User: The target is a DUF494 family protein from Vibrio: MMYAELIDMDDFMLVMTRLGITTDERRDFEYVTSRIEQWLNEASEKDSREFWQTIDDIEEDGILLPDVENIILWSRKLPMAS
The starting antibody Fv, numbered sequentially along each chain, is: VH: QVQLQESGPGLVKPSETLSLTCTVSGGSISSEGRLWGWIRQPPGKGLEWIGSISHSGSTYYNPSLKSRVTISVDTSKNQFSLKMNSMTAADTAVYYCARAYLYYLPLSGRYELSHFRYWGQGTLVTVSS VL: QSALTQPPSVSGAPGQRVAISCTGSSASISEDNDVHWYQQLPRTAPKLLIYGDSHRPSGVPDRFSGSQSGTSASLVITGLQPEDEADYFCQSFDTSLKAAVFGTGTKVTVL

Modelled complex:
């Protein structure tokens, strides 16, 4: 890999849309994390794995801006929050 | 880029304890959603997962080896370690450390160890008198 | 059995297609389990080749592809090249054992 891509909120929202996670164009932390949590709780195991694999790829291949990084960190802690 | 390097003795006497350390560089061992694992490969044979550990100290062991394996993590040194008791000639193998992913699957309420993305170069451990 | 079953060897001429099967049980390979593939060149560590049944990490050529059906998975190499001569292992998570399990390994020989 010759270089890393910057991953901003617009990039992240596009990825979420491709996974089928709709956010009604809202970008605030609380709304986006609640939508991810809601979607994951309803997702098949196959779709859940695809979500995590997509997140893994973003983290491996990109440089995350702080707002995206915070959403991802929160999402990885979901089991601990319940 | 995450890099892993095994260190430890290459020769162990029968009945003694193997002690190996994996040093992680280019990334933090404290990353969420990661497991740090040990895998071995006897010469000319296949791969066997030994166990894995999270940065918080949660351990996952191969049931066939669990009684004699301890994996630990030292986040301050960015390292994790393997101890394996009661070594025999059958334990002669190349030992790899590797980083895997841990997925939470809410529908079934379970965790799943996924793939190993980064591997150390491996270290041969010979059990011989 | 804690291992996934693979053929011991397959071979092909340069430019040909080879396929490697990986067979498990309903606990180790199913539509709800992912299969991952590793390439191991002689005297080197395994390298991740395919994950999540069919995804390629950055840097893996598109002539490598993976698929999964029933209790089996398959790695296909098209346009076989001399540098593809290696051992290939599949891996999954066995939900009954709660353990990562690897395949028995397949040596690919380029004729």
């Amino acid at each position: 890999m010759m270089y890393a891509e910057l991953i901003d909120m617009d990039d992240f929202m596009l990825v979420m849309t491709r996974l089928g996670i709709t956010t009604d164009e809202r970008r605030d932390f609380e709304y986006v994390t609640s939508r991810i949590e809601q979607w994951l709780n309803e997702a098949s195991e196959k779709d859940s794995r695809e979500f995590w694999q997509t997140i893994d790829d973003i983290e491996e291949d990109g440089i995350l801006l702080p707002d995206v990084e915070n959403i991802i960190l929160w999402s990885r802690k979901l089991p601990m929050a319940s | 880029q995450v890099q892993l390097q095994e260190s430890g003795p290459g020769l162990v006497k029968p009945s003694e304890t193997l002690s190996l350390t994996c040093t992680v560089s280019g990334g933090s061992i404290s990353s969420e959603g990661r497991l740090w694992g040990w895998i071995r490969q006897p010469p000319g044979k296949g791969l066997e997962w030994i166990g894995s550990i999270s940065h918080s100290g949660s351990t996952y062991y191969n049931p066939s080896l669990k009684s004699r394996v301890t994996i630990s993590v030292d986040t301050s040194k960015n390292q994790f370690s393997l101890k394996m008791n009661s070594m025999t000639a059958a334990d002669t193998a190349v030992y790899y450390c590797a980083r895997a992913y841990l997925y939470y699957l809410p529908l079934s309420g379970r965790y799943e160890l996924s793939h190993f993305r980064y591997w150390g170069q491996g270290t041969l451990v010979t059990v011989s008198s | 059995q804690s291992a996934l079953t693979q053929p011991p060897s397959v071979s092909g001429a340069p430019g040909q297609r080879v396929a490697i099967s990986c067979t498990g049980s309903s606990a180790s390979i199913s539509e709800d389990n992912d299969v991952h593939w590793y390439q191991q060149l002689p005297r080197t560590a395994p390298k991740l080749l395919i994950y999540g049944d069919s995804h390629r990490p950055s840097g893996v050529p598109d002539r490598f592809s993976g698929s999964q059906s029933g209790t089996s998975a398959s790695l296909v190499i098209t346009g076989l090249q001399p540098e593809d001569e290696a051992d290939y292992f599949c891996q999954s998570f066995d939900t009954s054992l709660k353990a990562a399990v690897f395949g028995t390994g397949t040596k690919v020989t380029v004729l």

Advisor: The structures and changes in binding described here are all predicted, not measured.

User: Could VL H55N give the binder a tighter hold on the target?

Advisor: No, a looser hold is predicted. VL H55, in CDR-L2, hydrogen-bonds to target E50. The shorter asparagine may not reach that far, but the mutant's placement is too uncertain to tell.

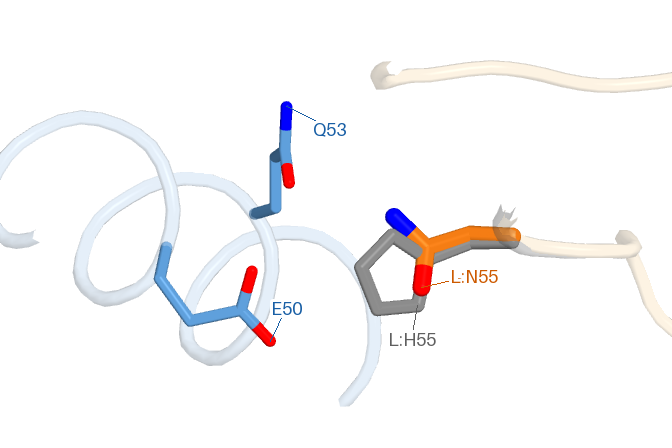
VL H55N overlaid on the earlier pose near target E50 and Q53, with the old side chain gray, the new one orange and the target blue. Only one of the repeated predictions is pictured each time, with dashes for its possible hydrogen bonds; the text counts only contacts that most of the models share.

User: Is VL G52R affinity-enhancing, affinity-reducing or neutral?

Advisor: Affinity-reducing, by prediction. This CDR-L2 glycine only grazes target Q53. A long arginine may crowd the spot, though no reliable pose emerges to show it.

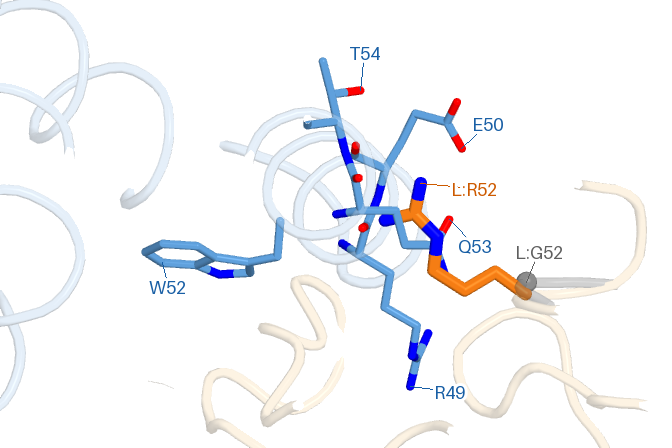
VL G52R overlaid on the earlier pose near target R49, E50 and Q53.

User: Should I expect VH L105E to leave binding intact, or change it?

Advisor: Expect a change for the worse. VH L105, in CDR-H3, rests against target E45 and R49. The mutant cannot be placed confidently, but glutamate plausibly gives up nonpolar contact and repels E45.

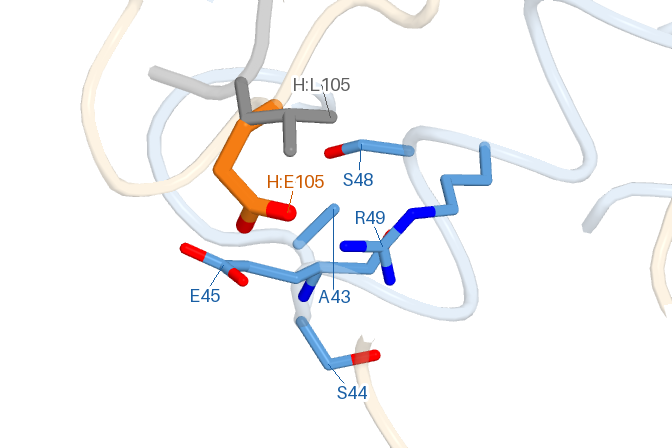
VH L105E overlaid on the earlier pose near target E45, S48 and R49.

User: Could VH Y103F tighten the hold?

Advisor: No, the modelled hold is looser. This CDR-H3 tyrosine lies against target W52 and Q53 and hydrogen-bonds to D56. Phenylalanine keeps the ring but lacks the hydroxyl, the likely cause, although its pose is uncertain.

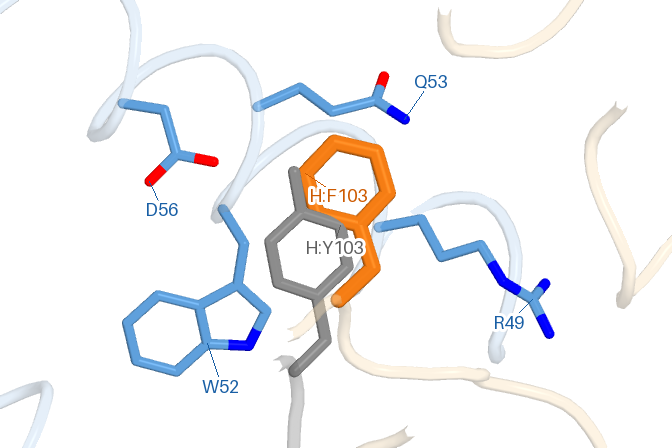
VH Y103F overlaid on the earlier pose near target W52, Q53 and D56.

User: How would you classify VH R99M?

Advisor: As affinity-reducing in the prediction. VH R99, at the base of CDR-H3, forms a salt bridge with target E60. The new contacts are unresolved, but uncharged methionine cannot make that pairing.

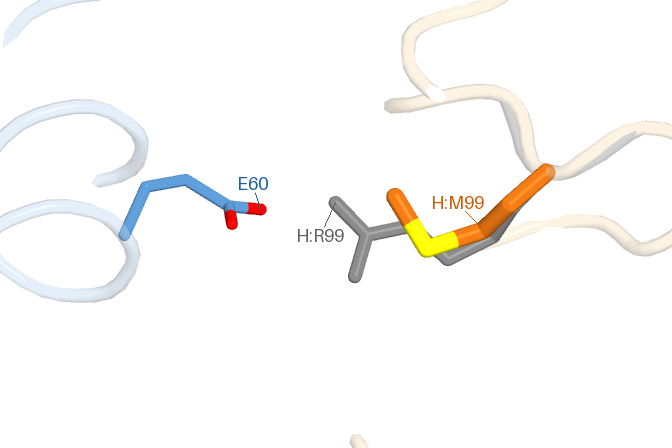
VH R99M overlaid on the earlier pose near target E60.

User: Does VL Y51N leave binding intact?

Advisor: No, it is predicted to change it for the worse. This framework tyrosine leans on target Q53 and hydrogen-bonds to D57. Asparagine is probably too short to do both, though there is no dependable pose to check.

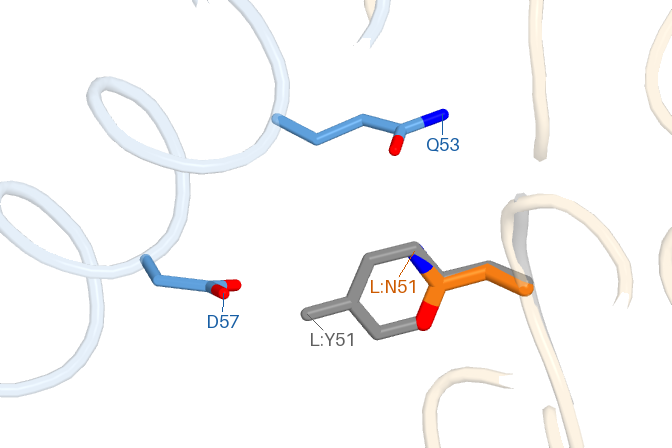
VL Y51N overlaid on the earlier pose near target Q53 and D57.

User: Could VL D32N give a tighter hold?

Advisor: Yes, a tighter hold is predicted. VL D32, in CDR-L1, makes a backbone hydrogen bond with target R49 but sits near the negative E45. Asparagine keeps the bond and a similar shape while shedding the charge, which probably relieves repulsion. This mutant becomes the best design so far.

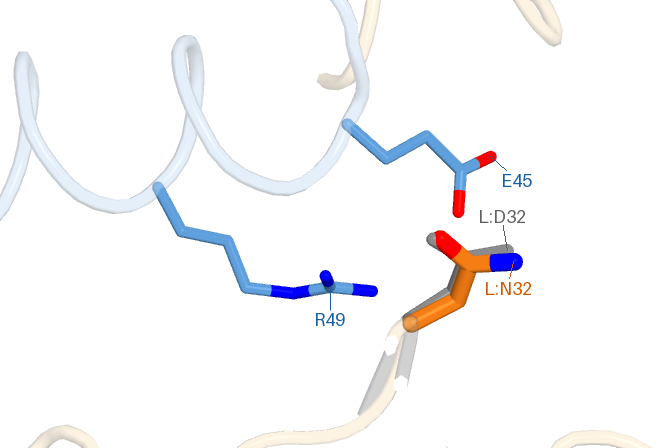
VL D32N beside target E45 and R49.

User: With that carried forward, how would you classify VH L107F/VL Y51D?

Advisor: Strongly affinity-reducing, as computed. VH L107, in CDR-H3, only brushes target N41, A43 and S44. VL Y51D removes the ring from target Q53 and could put a negative charge near D57. That is a plausible cause, but the pose is unreliable and the mutations' effects cannot be separated.

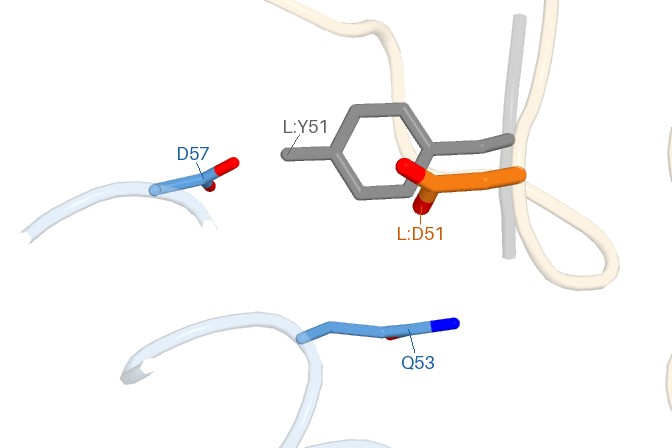
VL Y51D beside target Q53 and D57.

User: Should I expect VH R99L/VL G52N to change binding?

Advisor: Yes, expect it to be far worse. Leucine cannot form the salt bridge to target E60, and asparagine adds bulk beside Q53. Both positions also fared poorly in single mutants, so both may contribute, but the model settles on no clear arrangement.

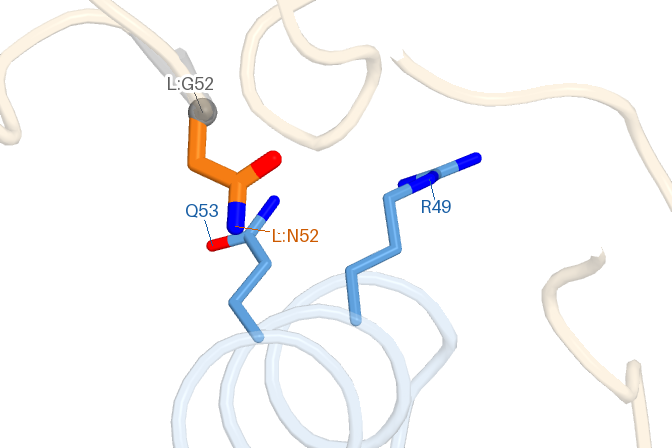
VL G52N overlaid on the earlier pose near target R49 and Q53.

User: Could VL N32Y/S58L strengthen the hold?

Advisor: No, the predicted hold is looser. Tyrosine keeps the backbone bond to target R49. Leucine, in CDR-L2, presses against target D61, which serine only skimmed, and VH R117 gains a salt bridge to target D57. These contacts do not explain the decline.

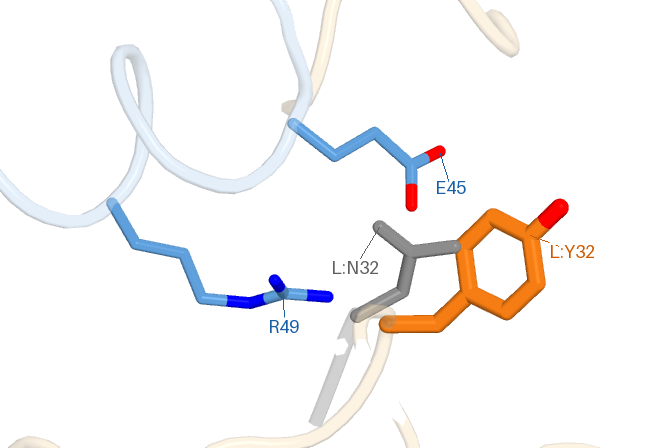
VL N32Y beside target E45 and R49.

User: Which class does VH L107K fall into?

Advisor: Affinity-enhancing, by prediction. Like leucine, lysine makes only glancing contact, now with target L40, N41, E42 and A43, while VH S108 settles against E45. A positive charge may suit the nearby glutamates, although no new salt bridge appears. This is now the best design so far.

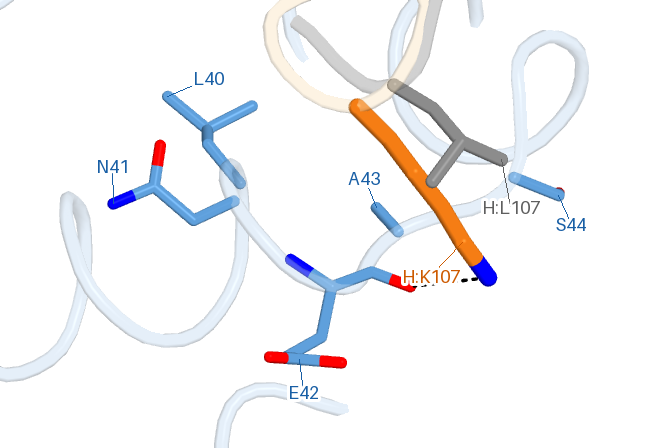
VH L107K beside target L40, N41, E42, A43 and S44.

User: Building on that, does VH L105I/S108G leave binding intact or change it?

Advisor: It is predicted to change it for the better. Isoleucine stays against target E45 but leaves R49. Glycine gives up the serine's hydrogen bond and close contact with E45, while VH P106 gains contact with target N41. The loop may seat more comfortably, but neither mutation can be credited alone. Both are kept.

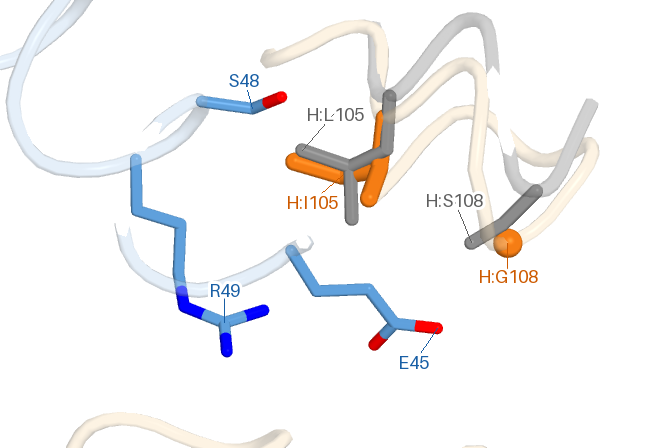
VH L105I/S108G beside target E45, S48 and R49.

User: On this background, could VL G52R give a tighter hold?

Advisor: No, again the modelled hold is looser. Arginine now lies against target R49 and Q53, and VH R34 gains a salt bridge to target D56. However, VH Y103 loses its hydrogen bond and packing with D56, and VH P106 leaves target N41. The added bulk seems to disturb neighboring contacts.

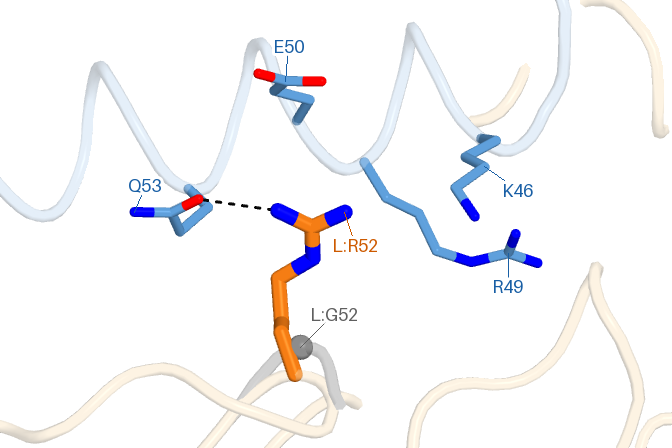
VL G52R beside target K46, R49, E50 and Q53.

User: How would you classify VH Y104W/L113Q?

Advisor: As affinity-enhancing in the prediction. Tryptophan, in CDR-H3, keeps the backbone hydrogen bond to target W52 and adds packing against L78 and P79. VH Y111 gains a hydrogen bond to the target L78 backbone, and VH R117 pairs with target D57, while VL N32 and VL D34 lose packing with target E45 and R49, respectively.

VH 113 makes no lasting target contact before or after, so the larger ring is the likelier contributor, though it is not tested alone. This mutant becomes the best design so far.

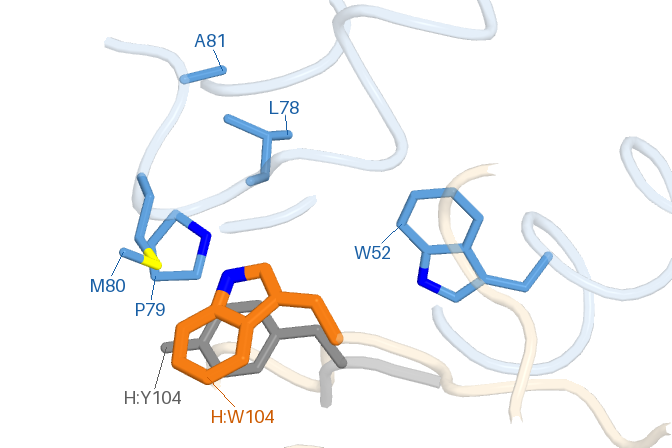
VH Y104W beside target W52, L78, P79 and M80.

User: Should I expect VH Y103F/Y118L to leave binding intact?

Advisor: No, expect a change for the worse. Phenylalanine lies against target R49, W52 and Q53 but loses D56. Leucine, at the end of CDR-H3, loses the tyrosine's hydrogen bond and packing with target E60. VH Y101 gains packing on E60, but VH W104 and VH Y111 lose their contacts with target L78. Losing hydroxyls that bond to acidic residues probably hurts, consistent with VH Y103F alone.

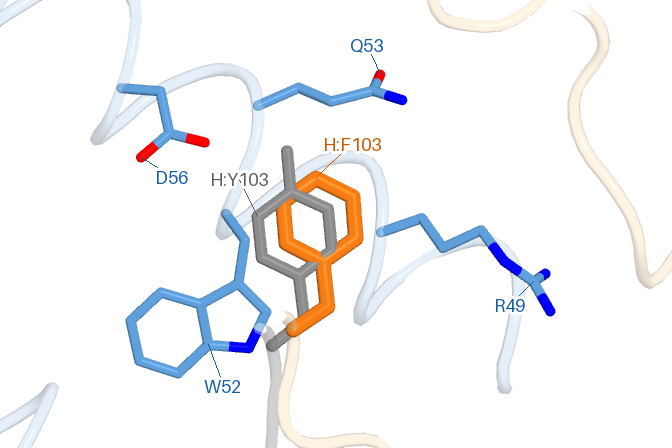
VH Y103F beside target R49, W52, Q53 and D56.

User: Which design is best overall?

Advisor: The one with VH Y104W/L105I/L107K/S108G/L113Q and VL D32N. It is predicted to bind far better than the start, with a confidently modelled interface.

Its sequence is: VH: QVQLQESGPGLVKPSETLSLTCTVSGGSISSEGRLWGWIRQPPGKGLEWIGSISHSGSTYYNPSLKSRVTISVDTSKNQFSLKMNSMTAADTAVYYCARAYLYWIPKGGRYEQSHFRYWGQGTLVTVSS VL: QSALTQPPSVSGAPGQRVAISCTGSSASISENNDVHWYQQLPRTAPKLLIYGDSHRPSGVPDRFSGSQSGTSASLVITGLQPEDEADYFCQSFDTSLKAAVFGTGTKVTVL

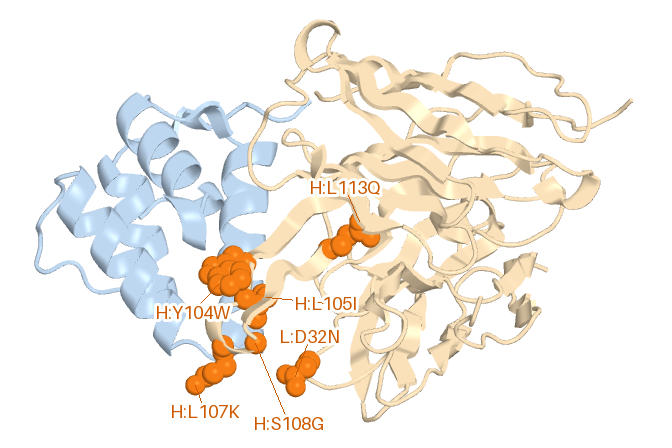
The whole final complex, with the target pale blue, the binder pale orange and the changed side chains as orange spheres.

User: What does this target want from a binder?

Advisor: The predictions favor positive charges and hydrogen-bond donors along its acidic helical surface. That means arginine at VH 99 for target E60, tyrosine at VH 103 for D56, tyrosine at VL 51 for Q53 and D57, histidine at VL 55 for E50, and probably tyrosine at VH 118 for E60. Salt bridges from VH R34, R110, E112 and R117 to target E59, E45, R49 and D57, respectively, also support the modelled interface, though those positions are not varied.

Around target E42 and E45, the predictions favor neutral asparagine at VL 32 and lysine at VH 107. With evidence only from paired mutations, they also favor isoleucine at VH 105, glycine at VH 108 and tryptophan at VH 104, against target L78 and P79.

They argue against negative charge near target E45, added bulk at VL 52, and removing the charges or hydroxyls that engage target D56, D57 and E60.